Shaping a nanobody to the helical surface of SmtB

A binder at this site on the transcriptional repressor SmtB, from an Ignavibacteriales bacterium, faced a mixed chemical problem. It had to cover nonpolar helical surface while leaving the charged groups at the margins with hydrogen-bond partners or access to water. All structures and binding changes described here were computational predictions rather than experimental observations.

The target sequence was: MTRFKILQALAKRELCVCDIAAVVRMGQSAVSHQLRLLRGARLVKYRKEGTMAWYSLNDQNIAILLQYGVDHVRQK

The starting nanobody, numbered sequentially rather than by an antibody scheme, was: QVQLVESGGGLVQAGGSLRLSCAASGRTFLIFAMGWFRQAQGKEREFVATITRSRGITYYTNSVKGRFTISRDDATNTVYLQMNSLKPEDTAIYYCAALILRADDSGSSDTIYVYWGQGTQVTVSS

Predicted structure:
């Protein structure tokens, strides 16, 4: 599920749309659409730095659930 | 729409045991993760334990390893926390949390939400 991949990437560090797009292997417009949905669900937030928006998870407890409570495809 | 209900808290002497449960109920949803957090008076909420849905992989904060066991029942969307060898330091409000997929307010797409229960008090006397 694409939204989980985005959230799992953000659990590691703050990322811009281009970084997220590269990590999840999607177009930037598709990533921006998913980020809008995730913001509406209050799972992510962003801050502006110059012309760039940097996304992160809204809550540290969400990061813990995403990192340890969700089955990972790559197995670590 | 989705509700998490904790139960099983109470007062127990040090060295004793309690079993917490948390049941998820409500309209159509898919649970991706469930776990336990706790908050002692005057402190930030901290992670306790979580269990993955399909593989049942558990992860615990260091202070509870060997004493607490998380388990789940998929048929009832319930997660349990067996707490053994309880210490006064375990005194806190225990919260169940879940990552849940459900339809957004418009009903046209699904998204992920975080739900929290209301909490159940665990008090461990010395």
């Amino acid at each position: 599920m694409t939204r989980f991949k985005i959230l799992q990437a953000l659990a590691k560090r703050e990322l811009c749309v281009c970084d997220i797009a590269a990590v999840v292997r999607m177009g930037q417009s598709a990533v921006s659409h998913q980020l809008r949905l995730l913001r509406g669900a209050r799972l992510v937030k962003y801050r502006k730095e110059g012309t760039m928006a940097w996304y992160s998870l809204n809550d540290q407890n969400i990061a813990i659930l995403l990192q340890y409570g969700v089955d990972h495809v790559r197995q670590k | 729409q989705v509700q998490l209900v904790e139960s099983g808290g109470g007062l127990v002497q040090a060295g004793g045991s309690l079993r917490l449960s948390c049941a998820a109920s409500g309209r159509t949803f898919l649970i991706f993760a469930m776990g336990w957090f706790r908050q002692a008076q005057g402190k930030e909420r901290e992670f306790v334990a979580t269990i993955t849905r399909s593989r049942g992989i558990t992860y615990y904060t260091n202070s509870v390893k060997g004493r607490f066991t998380i388990s789940r029942d998929d048929a009832t969307n319930t997660v349990y926390l067996q707490m053994n060898s309880l210490k006064p330091e375990d005194t806190a409000i225990y919260y169940c949390a879940a990552l849940i997929l459900r339809a957004d307010d418009s009903g046209s797409s699904d998204t992920i939400y975080v739900y929290w229960g209301q909490g159940t008090q665990v008090t461990v006397s010395s």

In the starting model, nanobody framework residues Phe37, Phe47 and Trp116 lay along the target helix bearing Asn61, Ile64 and Leu65. Of the binding loops, CDR1 reached target Met1, Phe4 and Gly69, CDR2 met Tyr68, Gly69 and Asp71, and CDR3 stretched from Arg3 across Leu43, Ile62 and Leu66. Each mutant was built on and compared with the best design so far, called the reference.

The first mutant combined Y59N in CDR2 with L101Y in CDR3, replacing residues that touched target Tyr68 and Met1, respectively. It ranked lower and could not be placed reliably on the target. Asparagine may have covered Tyr68 poorly, although the two replacements were not separated.

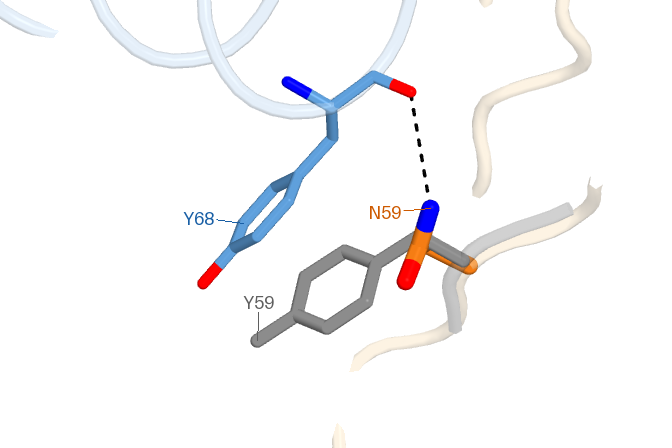
Y59N is shown beside target Tyr68, with the old side chain gray, the new one orange and the target blue. Dashes in these pictures mark polar contacts in a single prediction; the description keeps to bonds found in a majority of the models.

L101Y was next paired with R102E, altering the leucine on target Met1 and an arginine with no lasting target contact. This mutant ranked higher and became the reference. Tyr101 now lay against target Phe4, Glu102 found no steady partner, and nanobody Tyr113 lost its contact with target Ala41. Packing between aromatic rings was a plausible benefit, but the charge reversal could also have contributed.

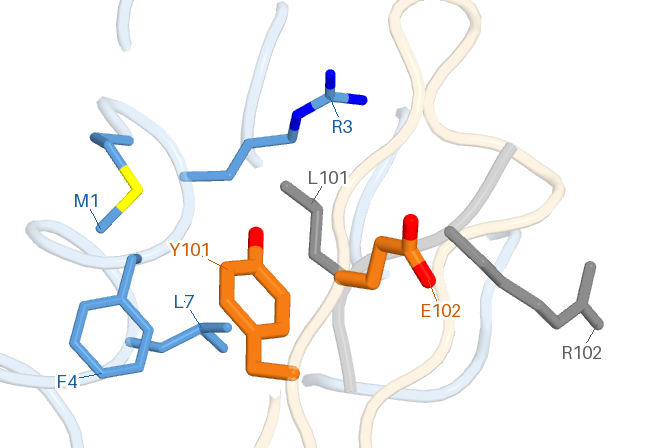
L101Y and R102E are shown with target Met1, Arg3, Phe4 and Leu7.

I112L moved the branch point of a CDR3 side chain that sat among target Leu7, Leu43 and Ile62. The replacement was expected to reduce affinity greatly, and no dependable binding geometry emerged. Because the two isomers are similarly nonpolar, shape or backbone preference probably mattered.

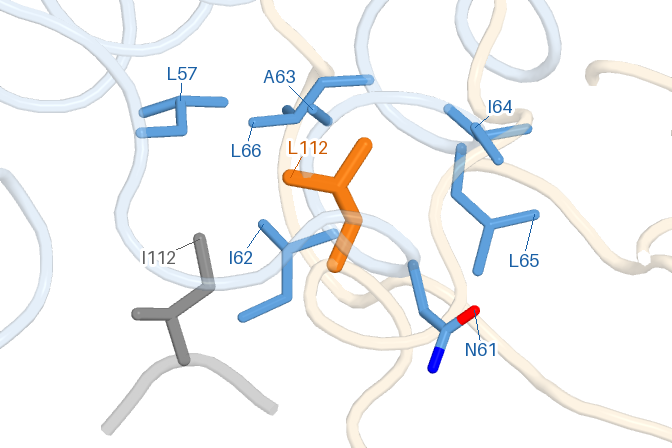
I112L is overlaid on the reference pose near target Ile62, Leu65 and Leu66.

S109A removed the hydroxyl from a CDR3 serine that had no consistent partner on the target. The mutant ranked lower, and its placement was uncertain. The contacts offered no explanation.

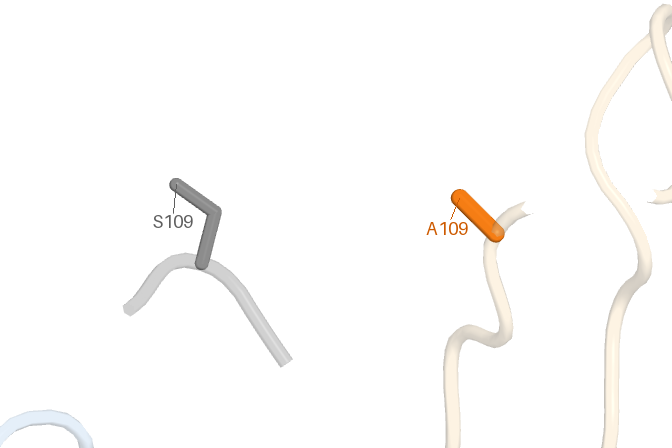
S109A is overlaid on the reference pose, with no target residue near enough to draw.

In CDR2, R53N replaced an arginine whose backbone hydrogen-bonded to target Asp71. It ranked far lower and yielded no well-defined complex. Asparagine could in principle make the same backbone bond, so arginine may have helped through its positive charge near the aspartate or by supporting the loop's shape.

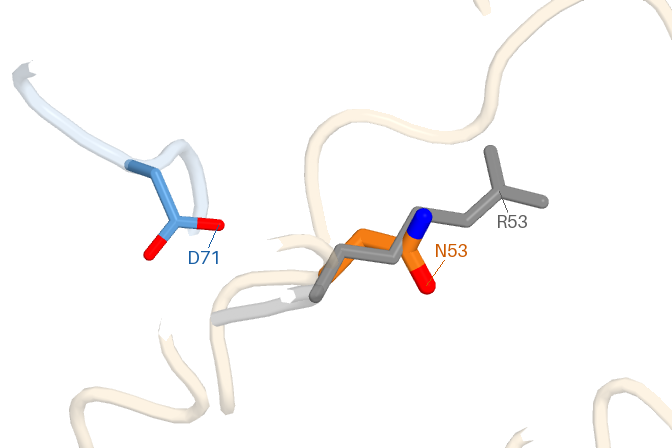
R53N is overlaid on the reference pose beside target Asp71.

F32I exchanged a CDR1 ring resting on target Met1 and Phe4 for a branched aliphatic group. This replacement was expected to enhance affinity and was carried forward. Ile32 kept the contact with Phe4, gave up Met1 and reached target Val70, suggesting that the smaller side chain fitted better between Phe4 and Val70.

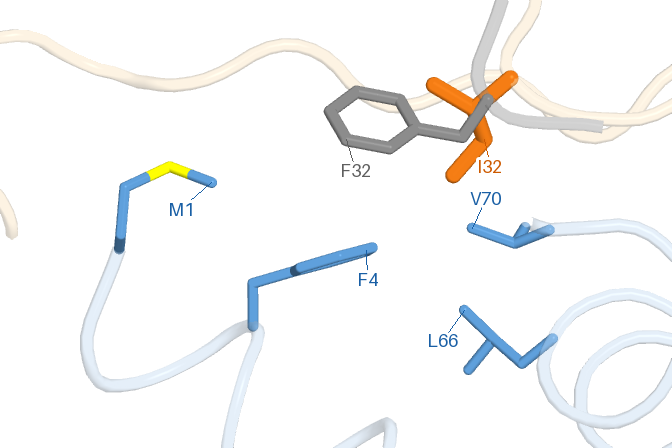
F32I is shown among target Met1, Phe4, Leu66 and Val70.

I112L was then tried in this new reference, where Ile112 touched target Leu7, Leu43, Ile62 and Leu66. The mutant ranked far lower. The nanobody adopted a different pose, in which Leu112 retained only Leu43 from that cluster and formed a backbone-to-backbone hydrogen bond with target Arg74. This strengthened the inference that the original arrangement depended on isoleucine's shape.

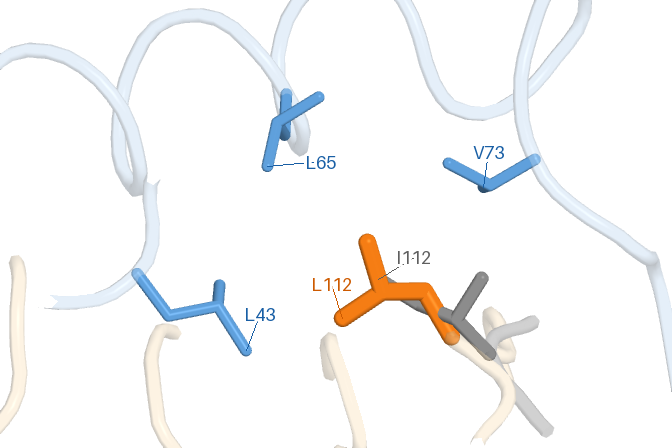
I112L is shown near target Leu43, Leu65 and Val73, with the reference nanobody laid onto the mutant's pose.

S108E introduced an acidic side chain where a CDR3 serine had only grazed target Arg3. Ranking higher, this mutant became the reference. Glu108 hydrogen-bonded to Arg3 through its own backbone, and nanobody Ala33 gained contact with target Leu65. Charge attraction may have drawn the loop toward the arginine, although no salt bridge was identified.

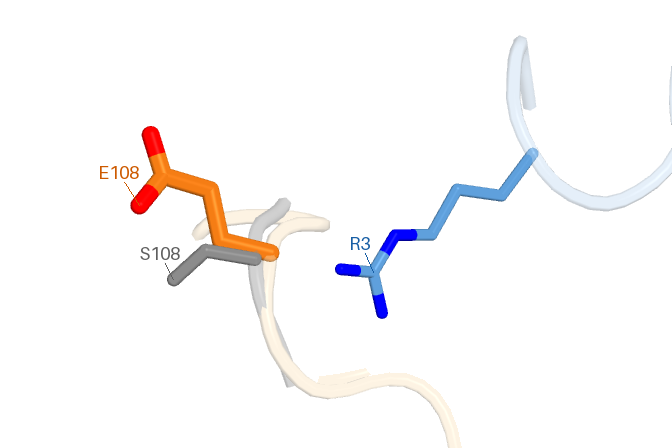
S108E is shown beside target Arg3.

S54Y and Y101R together altered a CDR2 serine whose backbone bonded to target Asp71 and the CDR3 tyrosine lying on target Phe4. A large reduction in affinity was predicted, and the binding orientation was unresolved. Tyrosine might have crowded the CDR2 turn, or arginine might have suited Phe4 poorly, but neither could be blamed individually.

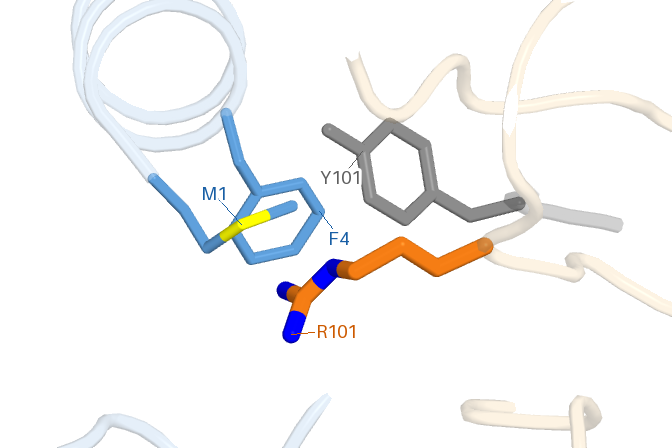
Y101R is overlaid on the reference pose near target Met1 and Phe4.

Y59L put an aliphatic side chain in place of the CDR2 tyrosine that leaned on target Tyr68. It ranked far lower, with no reliable placement. Nonpolar character alone was apparently insufficient, perhaps because leucine lacks a flat ring to lay against the target tyrosine.

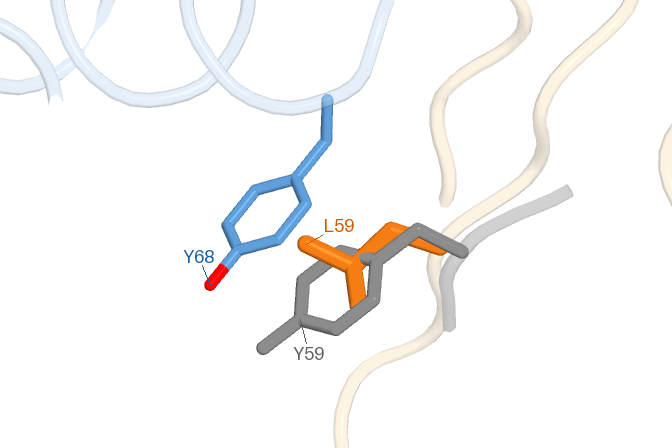
Y59L is overlaid on the reference pose beside target Tyr68.

T52Y enlarged a CDR2 threonine that fitted against target Gly69, Val70 and Asp71 and hydrogen-bonded to the aspartate. Affinity was expected to fall sharply, and the complex was poorly defined. Threonine holds its hydroxyl close to the backbone, whereas tyrosine was probably too long to preserve either the bond or the close approach.

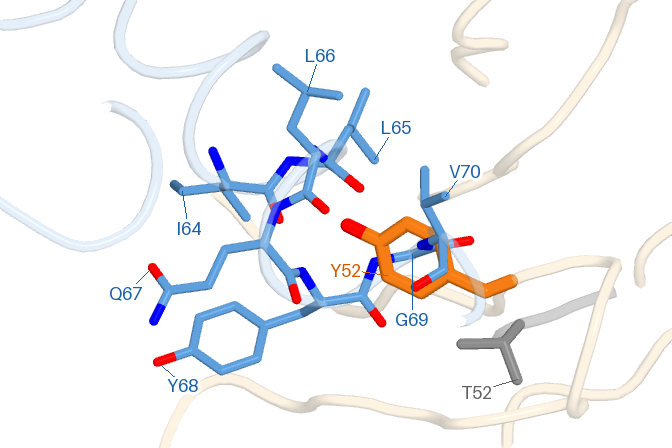
T52Y is overlaid on the reference pose along target residues Ile64 to Val70.

Y113F deleted the hydroxyl of a CDR3 tyrosine in marginal contact with target Ile62. The mutant ranked lower. Phe113 had no stable target contact, nanobody Arg55 lost its hydrogen bond to the backbone of target His72, and nanobody Val114 parted from target Asn61. These scattered losses suggested that the hydroxyl helped indirectly to position the nanobody.

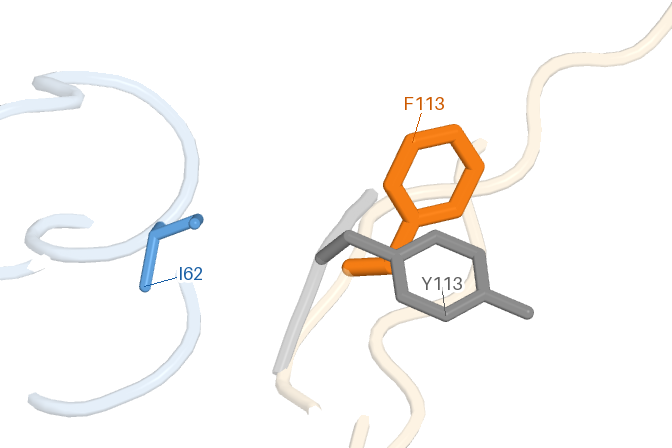
Y113F is shown beside target Ile62.

L99V shortened a CDR3 leucine nestled against target Ile62, Leu65 and Leu66. This mutant ranked far below the reference and gave no trustworthy pose. Valine, one carbon shorter and branched nearer the backbone, probably could not reach across this nonpolar helix face.

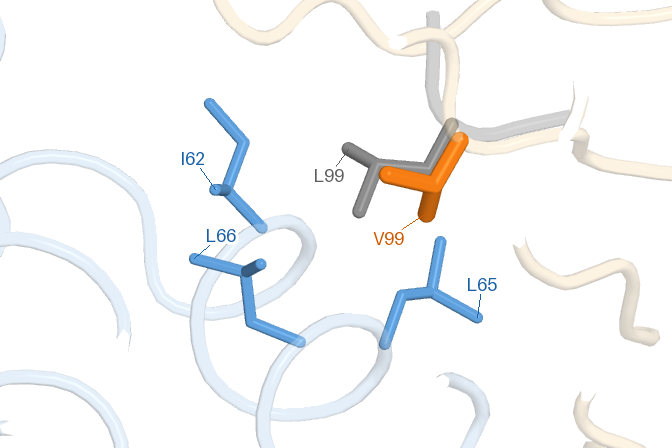
L99V is overlaid on the reference pose against target Ile62, Leu65 and Leu66.

S54G removed the side chain of the CDR2 serine whose backbone bonded to target Asp71. It was expected to reduce affinity. Gly54 kept that bond, but nanobody Arg53 and Arg55 lost their bonds to target Asp71 and His72, respectively, and nanobody Ala33 left target Leu65. Glycine's flexibility may have loosened the turn.

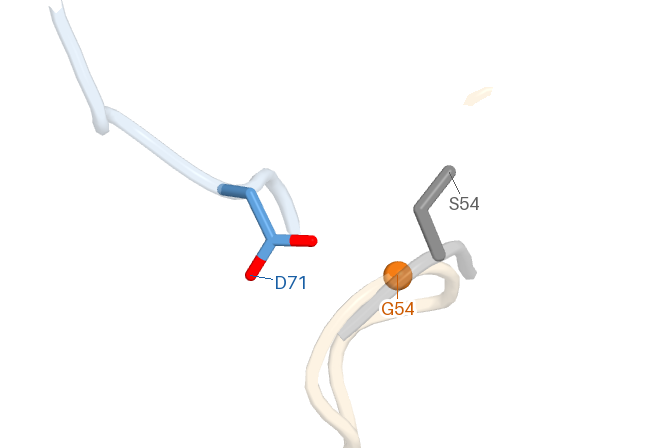
S54G is shown beside target Asp71.

S54A removed only the hydroxyl from the same serine next to target Asp71. The mutant ranked far lower. Its backbone bond persisted, and the only contact lost was between nanobody Val114 and target Asn61, which hardly explained so large an effect. Taken with the glycine result, this hinted that the hydroxyl, which had bonded to Asp71 in the starting model, helped organize the turn.

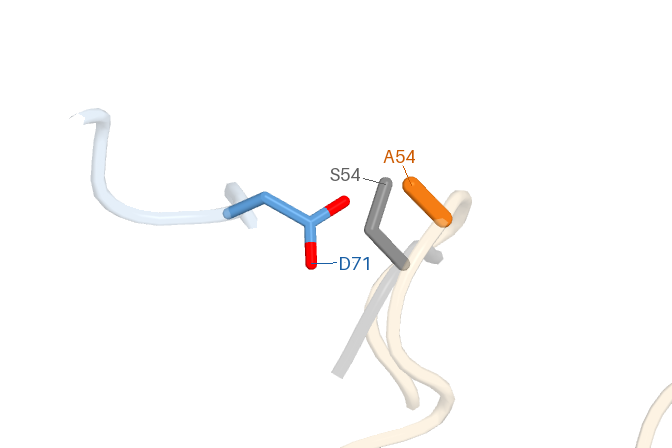
S54A is shown beside target Asp71.

S109A was tried again, now with Ile32 and Glu108 in the nanobody and the serine brushing target Arg3. The mutant ranked higher and became the reference. Ala109 still made only glancing contact, but the backbone of neighbouring Asp110 gained a hydrogen bond to Arg3, while nanobody Arg55 lost its bond to target His72. Since the same replacement had ranked lower earlier, its value seemed to depend on context, possibly the adjacent glutamate.

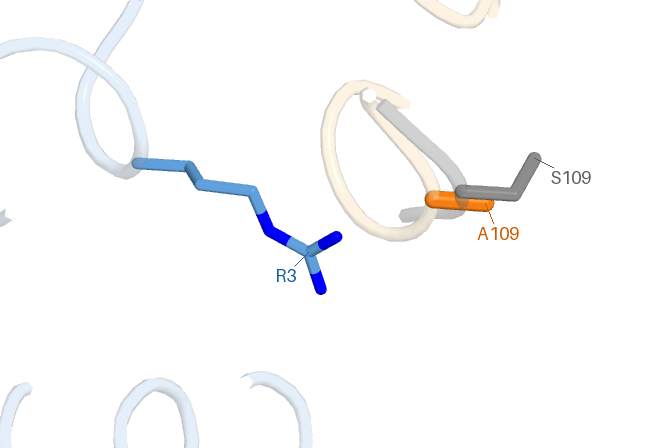
S109A is shown beside target Arg3.

Y59P placed proline where the CDR2 tyrosine covered target Ile64 and Tyr68. It was expected to reduce affinity substantially, and no convincing pose was found. Proline may have distorted the backbone, but loss of the aromatic ring was common to every replacement tried here.

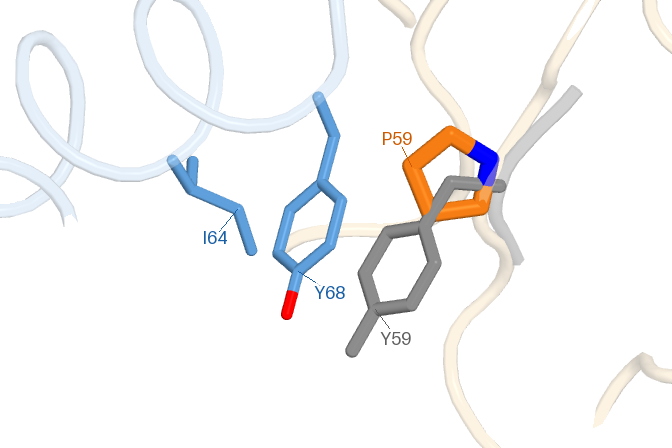
Y59P is overlaid on the reference pose near target Ile64 and Tyr68.

The best design overall carried F32I, L101Y, R102E, S108E and S109A. It ranked far higher than the starting nanobody, and its interface was predicted with confidence.

Its sequence was: QVQLVESGGGLVQAGGSLRLSCAASGRTFLIIAMGWFRQAQGKEREFVATITRSRGITYYTNSVKGRFTISRDDATNTVYLQMNSLKPEDTAIYYCAALIYEADDSGEADTIYVYWGQGTQVTVSS

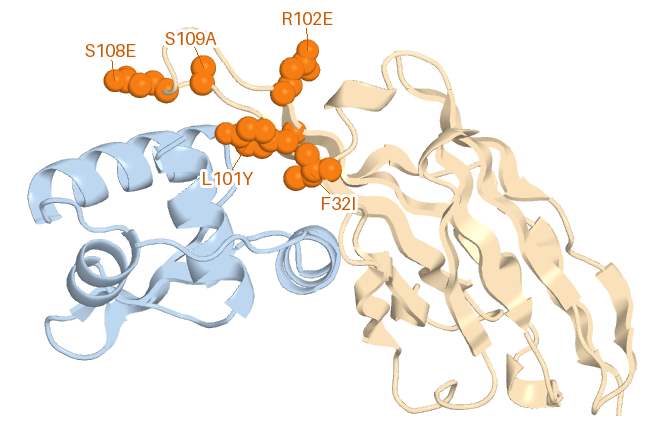
The final complex is shown with the target pale blue, the nanobody pale orange and the replaced side chains as orange spheres.

Taken together, the predictions favored a closely fitted nonpolar centre, with nanobody Leu99 and Ile112 covering target Leu43, Ile62, Leu65 and Leu66. Nanobody Phe37, Phe47, Val114 and Trp116 extended this surface but were never varied. Around it, the preferred design placed aliphatic Ile32 against target Phe4 and Val70, and aromatic Tyr59 against target Ile64 and Tyr68. Nanobody Tyr101 also met Phe4, although its contribution was never separated from that of Glu102.

At the charged margins, the predictions favored loops that offered backbone hydrogen bonds. Target Asp71 was held by nanobody residues 52 to 55, with small hydroxyl-bearing side chains preferred at 52 and 54 and arginine at 53. Target Arg3 was met by the nanobody's acidic Glu108 and Asp110, with alanine between them favored only in the later background. The changes to avoid were shortening Leu99, rebranching Ile112, enlarging Thr52, exchanging Arg53 for asparagine, and removing the ring of Tyr59 or the hydroxyl of Ser54 or Tyr113.